Substitutions in a nanobody against a fungal cupin protein

The target is a cupin type-1 domain-containing protein from Dikarya, and the sequence used here may be just one domain of it. The site in question lies mainly on beta strands, with a little loop and helix alongside.

Target sequence: MVETYNIGSRSECERLVKSWGFKHVFTWADGSNAYYPPHTHGGLTTHLIRRGTMTIAYPDDNAKSTSRDIKETFGVGARVDVPAGKRHEVWIGDEGCEYVIGE

Starting nanobody (VHH): AVQLQASGGGFVQPGGSLRLSCAASGFSLYNFAIGWFRQAPGKEREFVSAIIGFHGITYYADSVKGRFTISRDNSKNTVYLQMNSLRAEDTATYYCAALRNSNVYTAEKYDYWGQGTQVTVSS

Computed backbone of the complex, before any changes:
């Protein structure tokens, strides 16, 4: 079960992400079908989805599992955390995706 | 207040190199996409290159791929455009701009613009 948050204004969502303990918080919007090749961040990074969808894969986990590629798609209200240093790959849905980033 | 300052333009011979700088004050470039656009007299403003601050992913117009390199220095809050193998058609006023999303190709989407810097490539 994916925990889903009620989505209010941009300011309310930024305050919510700050309340989770993230020091650097800002809102980002990707256009339709934006793509981020595998990359990492130095620390734990959260994403609170306000609009649209994003799909994430962890190439290092998939390379260790030879049975299939594993991707997970998240929509409005989802909190998506990426651990520090974990390589991840991101696809943005057809309607784009707006999300609050916490680092 | 958000301010962007483009600099580094000048006169150069074909085949030469220049490095443009886009320095920001009043905000962190890390939170933005920074784009370079250029405009020659009588022409529309055209996309050159962009970088997304927080993950460093870069974008290039086809006409500059392999010749231009965009980079950033977070400690100086500055984005650079290294322009190599310059051609006469690269002559233009170059502008940097900031955008808080990934629609990097479209000038109309950019919220903040710097003053331009002139690049002239001639024999």
């Amino acid at each position: 079960m994916v925990e889903t948050y009620n989505i209010g204004s941009r300011s309310e969502c930024e305050r919510l992400v700050k309340s989770w303990g993230f020091k650097h918080v800002f809102t980002w919007a990707d256009g339709s079908n934006a793509y981020y090749p595998p990359h990492t961040h130095g620390g734990l990074t959260t994403h609170l989805i306000r609009r649209g969808t994003m799909t994430i894969a962890y190439p290092d986990d998939n390379a260790k599992s030879t049975s299939r590629d594993i991707k997970e798609t998240f929509g409005v209200g989802a909190r998506v955390d990426v651990p520090a240093g974990k390589r991840h790959e991101v696809w943005i849905g057809d309607e784009g995706c707006e999300y609050v980033i916490g680092e | 207040a958000v301010q962007l300052q483009a600099s580094g333009g000048g006169f150069v011979q074909p085949g030469g190199s220049l490095r443009l700088s886009c320095a920001a004050s009043g905000f962190s470039l890390y939170n933005f996409a920074i784009g370079w656009f250029r405009q020659a007299p009588g022409k529309e403003r055209e996309f050159v290159s962009a970088i997304i601050g927080f993950h460093g992913i870069t974008y290039y117009a086809d006409s500059v791929k392999g010749r231009f390199t965009i980079s950033r220095d977070n400690s100086k809050n500055t984005v650079y455009l290294q322009m190599n193998s310059l051609r006469a058609e690269d002559t233009a006023t170059y502008y940097c701009a900031a955008l808080r999303n990934s629609n990097v190709y479209t000038a109309e989407k950019y919220d903040y613009w710097g003053q331009g810097t002139q690049v002239t490539v001639s024999s």

All structures here are models, and the effects on binding are computed estimates that have not been tested experimentally. Numbering runs sequentially along each chain, with no antibody scheme applied. Each mutant is made from the current lead, meaning the best design so far, and compared with it. At first that is the starting nanobody, which has no reliable placement on the target.

The first mutant is Arg100→Gln, in CDR3, which leaves predicted affinity about as it is. Neither version settles into a trustworthy pose, so there are no contacts to compare. Removing this positive charge is apparently not enough alone, and the starting design stays.

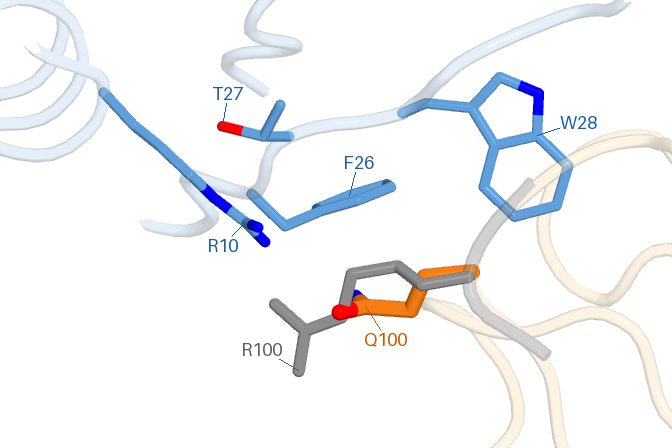
Arg100→Gln, with the old side chain in gray, the new one in orange, and target Arg10, Phe26, Thr27 and Trp28 in blue. Each close-up shows one of several predicted models, with close polar atoms joined by dashes; a bond that most other predictions lack is treated as absent in the text.

With Arg100→Gln/Asn103→Leu/Tyr105→Arg in place, the binder is predicted to roughly match the current lead. This moves a positive charge along CDR3 and adds a leucine, but the placement remains uncertain and nothing is kept.

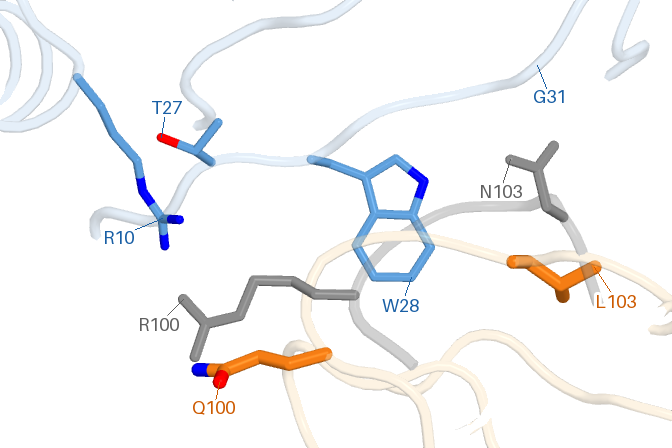
Arg100→Gln and Asn103→Leu, with target Arg10, Thr27, Trp28 and Gly31.

Were the binder to take on Asn31→Phe/Ala33→Ile/Arg100→Leu, the expected result would be weaker binding. Making CDR1 and CDR3 greasier in this way yields no dependable pose, so contacts cannot explain the drop.

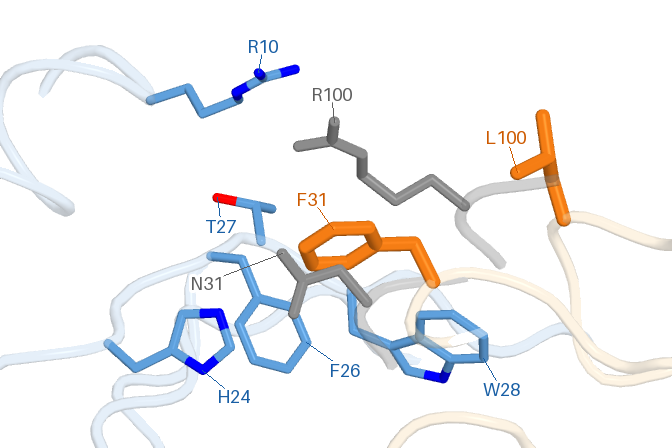
Asn31→Phe and Arg100→Leu, with target Arg10, His24, Phe26 and Trp28.

What Asn31→Asp/Arg100→Gln/Asn103→Glu produces is far tighter predicted binding, and this mutant becomes the current lead. There is now a defined interface. In CDR1, Asp31 hydrogen bonds to target His24 and rests against target Phe26. In CDR3, Gln100 hydrogen bonds to target Arg10, lies against target Trp28 and pairs backbone to backbone with target Ala29, while the binder's Glu103 meets target Gly31.

A neutral amide plausibly suits the neighborhood of target Arg10 better than a second arginine would. Still, Gln100 alone makes no real difference, so the credit goes to the combination.

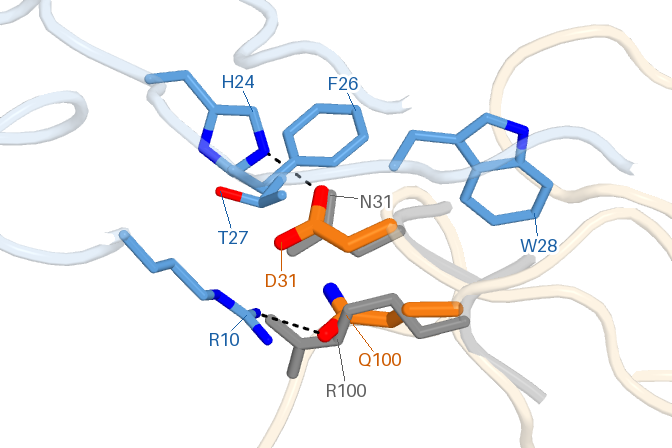
Arg100→Gln and Asn31→Asp, with target Arg10, His24, Phe26 and Trp28.

As for Ser102→Ile, it weakens predicted affinity. This CDR3 serine makes a backbone hydrogen bond with target Ala29, and also bonds to target Asp30 and the backbone of target Gly31. Isoleucine has no hydroxyl. It touches target Asp30 and Tyr36, but its only hydrogen bond runs from its backbone to that aspartate.

The disturbance spreads: binder Gln100 loses target Arg10, binder Tyr30 loses target Phe26, and binder Phe54 leaves target Trp28 while gaining target His41, Thr45 and Glu103. The serine may help hold the whole interface in register.

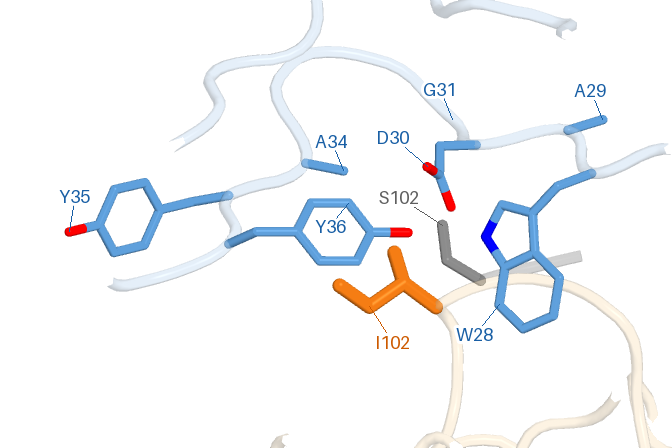
Ser102→Ile, with target Trp28, Ala29, Asp30, Gly31 and Tyr36.

With Tyr30→Pro/Ser102→Ile/Glu103→Met in place, the binder is predicted to fall far short of the current lead, and it no longer docks convincingly. In the lead, binder Tyr30 lies against target His24, Phe26 and Glu103 and hydrogen bonds to the last. Proline offers neither the aromatic ring nor the hydroxyl, which probably compounds the loss of the serine, though the three effects cannot be separated.

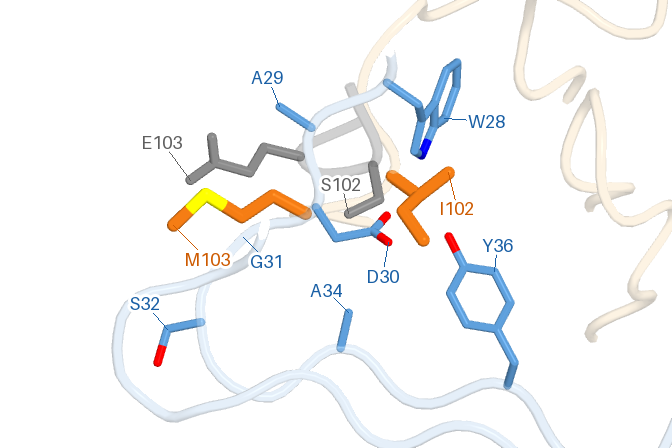
Binder Ser102→Ile and Glu103→Met, with target Trp28, Ala29, Asp30 and Gly31.

Give the binder His55→Leu and the computed result is an improvement in binding, so the substitution is carried forward. Both side chains at this CDR2 position sit against target Tyr36, so the gain does not come from a new partner. Leucine may simply be cheaper to bury against an aromatic ring than the more polar histidine.

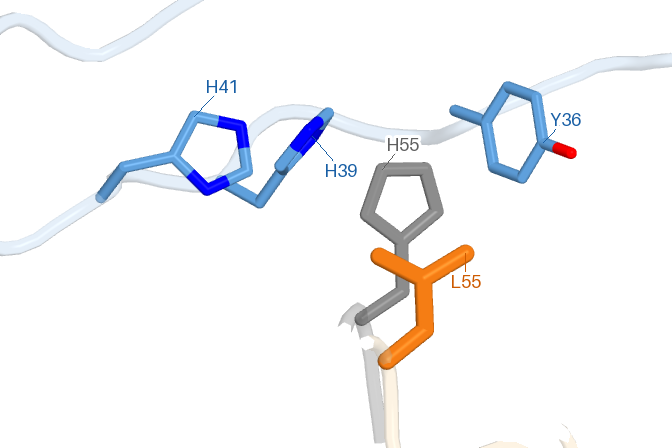
His55→Leu, with target Tyr36, His39 and His41.

What Ile57→Arg/Asn101→Glu/Ser102→Asn produces is much weaker modeled binding, with no credible pose. In the lead, binder Ile57 touches target Tyr36, binder Asn101 touches target Ala29, and Ser102 supplies its hydrogen bonds. Adding two charges and enlarging the serine could upset CDR2 and CDR3 together, but no one substitution can be blamed.

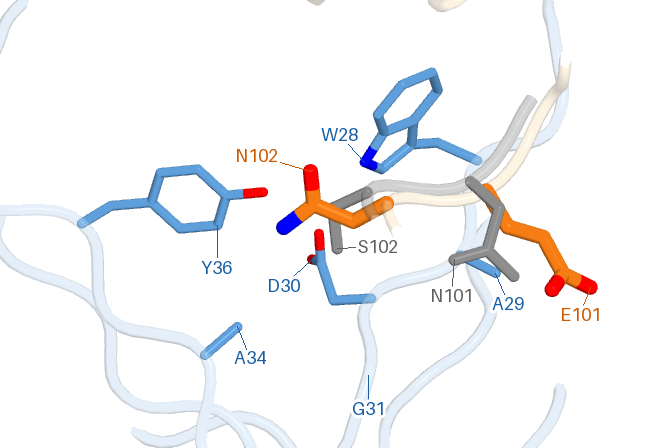
Ser102→Asn and Asn101→Glu, laid onto the earlier design's pose, with target Trp28, Ala29, Asp30 and Gly31.

Next is Phe54→Leu, which sharply weakens predicted affinity. The CDR2 phenylalanine nestles against target Phe26, Trp28 and Ile101, and with leucine the binder cannot be placed reliably. Leucine is hydrophobic too, so this patch seems to need the size and flat face of the ring.

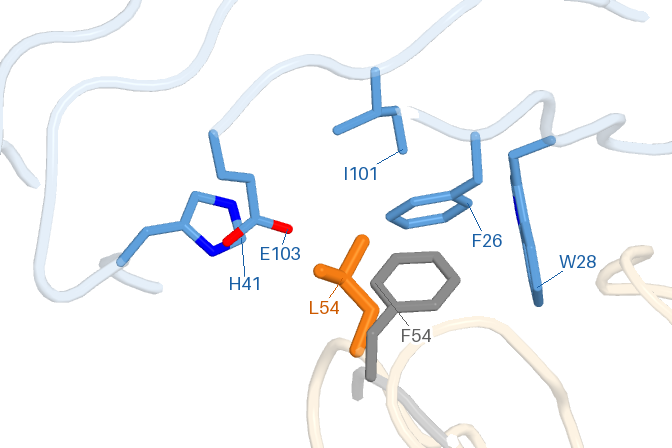
Phe54→Leu, with target Phe26, Trp28, His41 and Ile101.

With Ser28→Leu in place, the binder is predicted to outperform the current lead, and it takes over. The CDR1 serine has no consistent contact with the target, while leucine just grazes target His24. A little extra nonpolar cover at the rim may help, but so light a contact is a thin explanation.

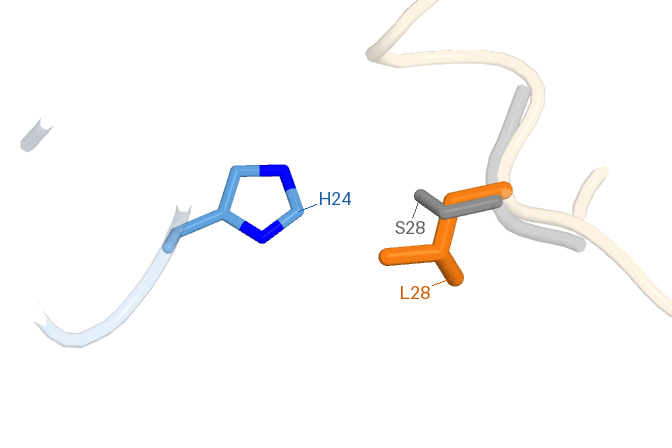
Ser28→Leu, with target His24.

Were the binder to adopt Phe32→Tyr/Ile57→Arg/Asn101→Glu, the result would be a large loss of predicted binding. The pose moves, and binder position 57 trades its packing against target Tyr36 for a hydrogen bond to target Tyr99. Binder position 32 loses its faint contact with target Trp28, position 101 leaves target Ala29, and Gln100 no longer bonds to target Arg10. The new hydrogen bond apparently cannot repay those losses.

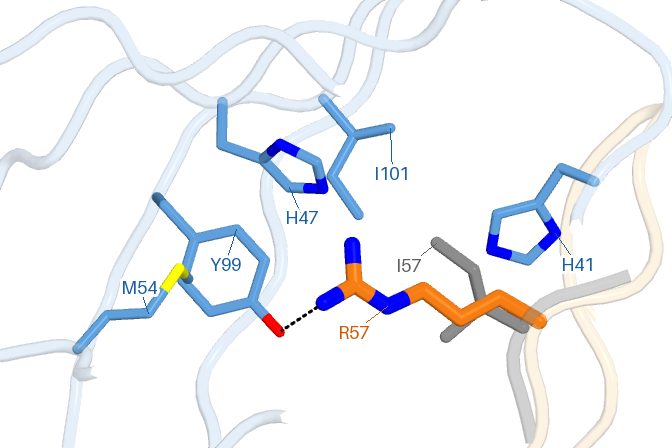
Ile57→Arg, with the earlier binder laid onto the mutant's pose, beside target His41, His47, Met54 and Tyr99.

What comes of Ile52→Met/Phe54→Tyr/Glu103→Gln is far weaker computed binding. Binder Met52 keeps target Trp28 and adds target Tyr36, and binder Gln103 still meets target Gly31. Tyr54, however, leaves the hydrophobic patch for target His41. Binder Tyr30 loses its hold on target His24, Phe26 and Glu103, and binder Asp31 ends up near that glutamate's like charge.

Some added packing by binder Leu28 and Leu55 does not compensate. One reading is that the patch cannot accommodate a hydroxyl, although Tyr54 is not tested alone.

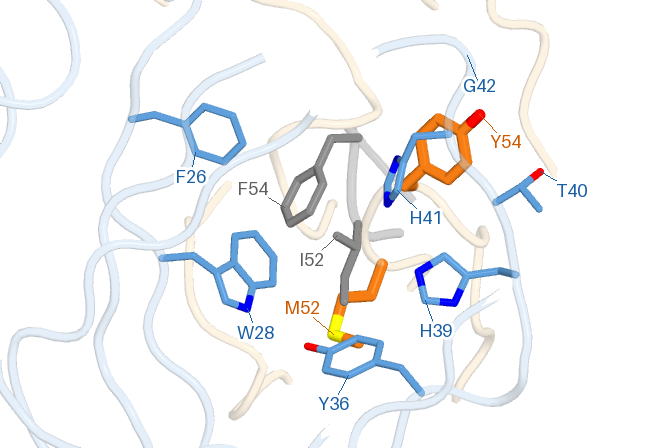
Phe54→Tyr and Ile52→Met, with target Phe26, Trp28, Tyr36 and His41.

Turning to Ser102→Asn, this lowers predicted affinity. Asparagine still touches target Asp30 and bonds to the backbone of target Gly31, but it loses the hydrogen bonds to target Ala29 and Asp30 and the contact with target Trp28. Since isoleucine also does worse, the position appears to need serine's small size along with its hydroxyl.

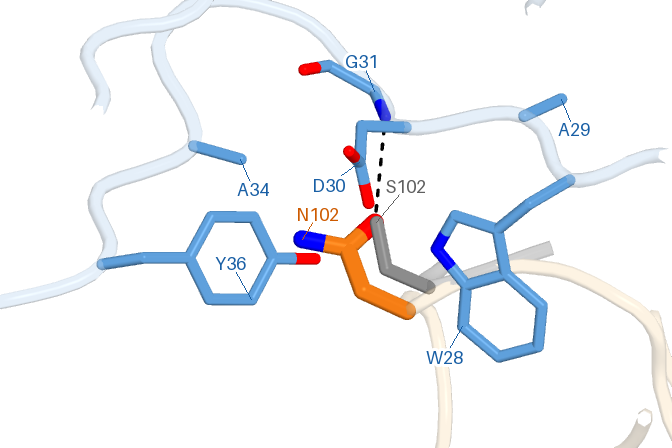
Ser102→Asn, with target Trp28, Ala29, Asp30 and Gly31.

With Phe54→Leu in place, this time alongside Leu28, the binder is predicted to underperform the current lead by a wide margin. The ring's packing against target Phe26, Trp28 and Ile101 gives way to glancing contacts with target Ile101 and Glu103. Seeing the loss in two backgrounds strengthens the case for phenylalanine.

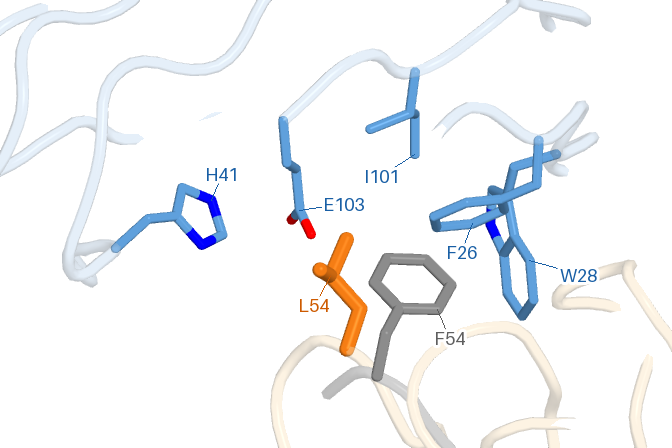
Phe54→Leu, with target Phe26, Trp28, Ile101 and Glu103.

Should the binder take on Asn101→Leu/Ser102→Arg/Glu103→Ser, the expected result is a severe loss of binding. In the lead these three residues run along target Trp28 through Gly31, whereas the mutant has no well-defined pose. A bulky arginine in the serine's place is a reasonable suspect, but its neighbors change too.

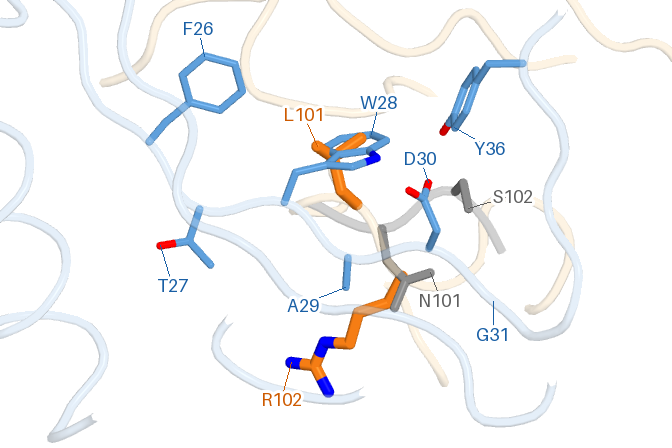
Ser102→Arg and Asn101→Leu, laid onto the earlier design's pose, with target Trp28, Ala29, Asp30 and Gly31.

What Gly53→Val/Leu99→Thr/Asn101→Glu produces is tighter predicted binding, and all three are kept. The contacts do not explain it. Binder position 53 has no lasting target contact either way, position 99 only brushes target Trp28 as before, and position 101 goes from packing against target Ala29 to skimming it and Trp28. An effect on loop shape is possible. Glu101 also appears in two much poorer mutants, both carrying Arg57, which shows the risk of judging a substitution by its group.

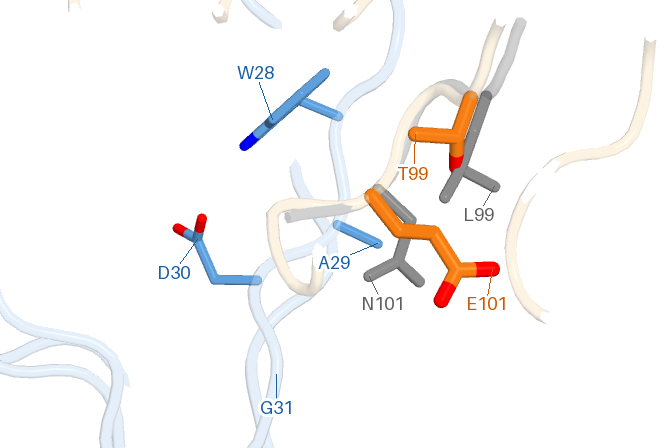
Asn101→Glu and Leu99→Thr, with target Trp28, Ala29, Asp30 and Gly31.

That mutant is the best overall, with a confidently modeled interface and far better predicted binding than the start. It carries Ser28→Leu/Asn31→Asp/Gly53→Val/His55→Leu/Leu99→Thr/Arg100→Gln/Asn101→Glu/Asn103→Glu.

Final sequence: AVQLQASGGGFVQPGGSLRLSCAASGFLLYDFAIGWFRQAPGKEREFVSAIIVFLGITYYADSVKGRFTISRDNSKNTVYLQMNSLRAEDTATYYCAATQESEVYTAEKYDYWGQGTQVTVSS

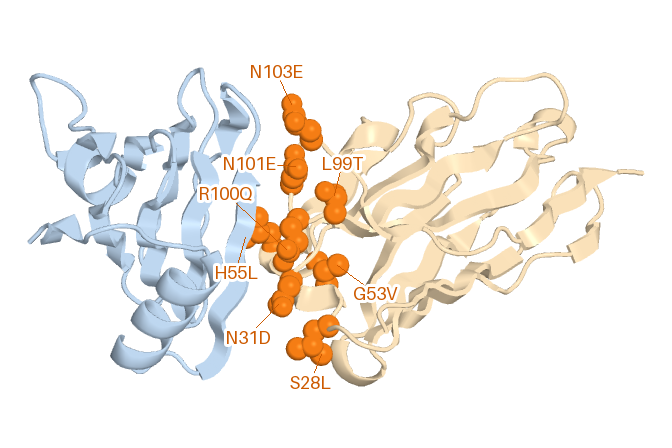
The whole final complex, with the target in pale blue, the binder in pale orange, and side chains that differ from the start as orange spheres.

For this target, the predictions favor nonpolar cover over its aromatic residues. Binder Phe54 sits on target Phe26, Trp28 and Ile101, binder Ala33 and Ile52 also meet Trp28, and the aliphatic Leu55 and Ile57 cover target Tyr36. Leucine is preferred to serine at binder position 28, on the rim.

Around that core they favor well-fitted hydrogen bonding groups: binder Tyr30 for target Glu103, binder Asp31 for target His24, a neutral Gln100 for target Arg10 and the Thr27 backbone, and a small Ser102 for target Asp30 and Gly31. Both of those CDR3 residues also pair with the backbone of target Ala29, and binder Glu103 rests on target Gly31.

The clearest things to avoid in the binder are leucine at 54 and larger side chains at 102. Tyrosine at 54, arginine at 57 and proline at 30 also look unfavorable in the models, though that evidence comes only from combined substitutions.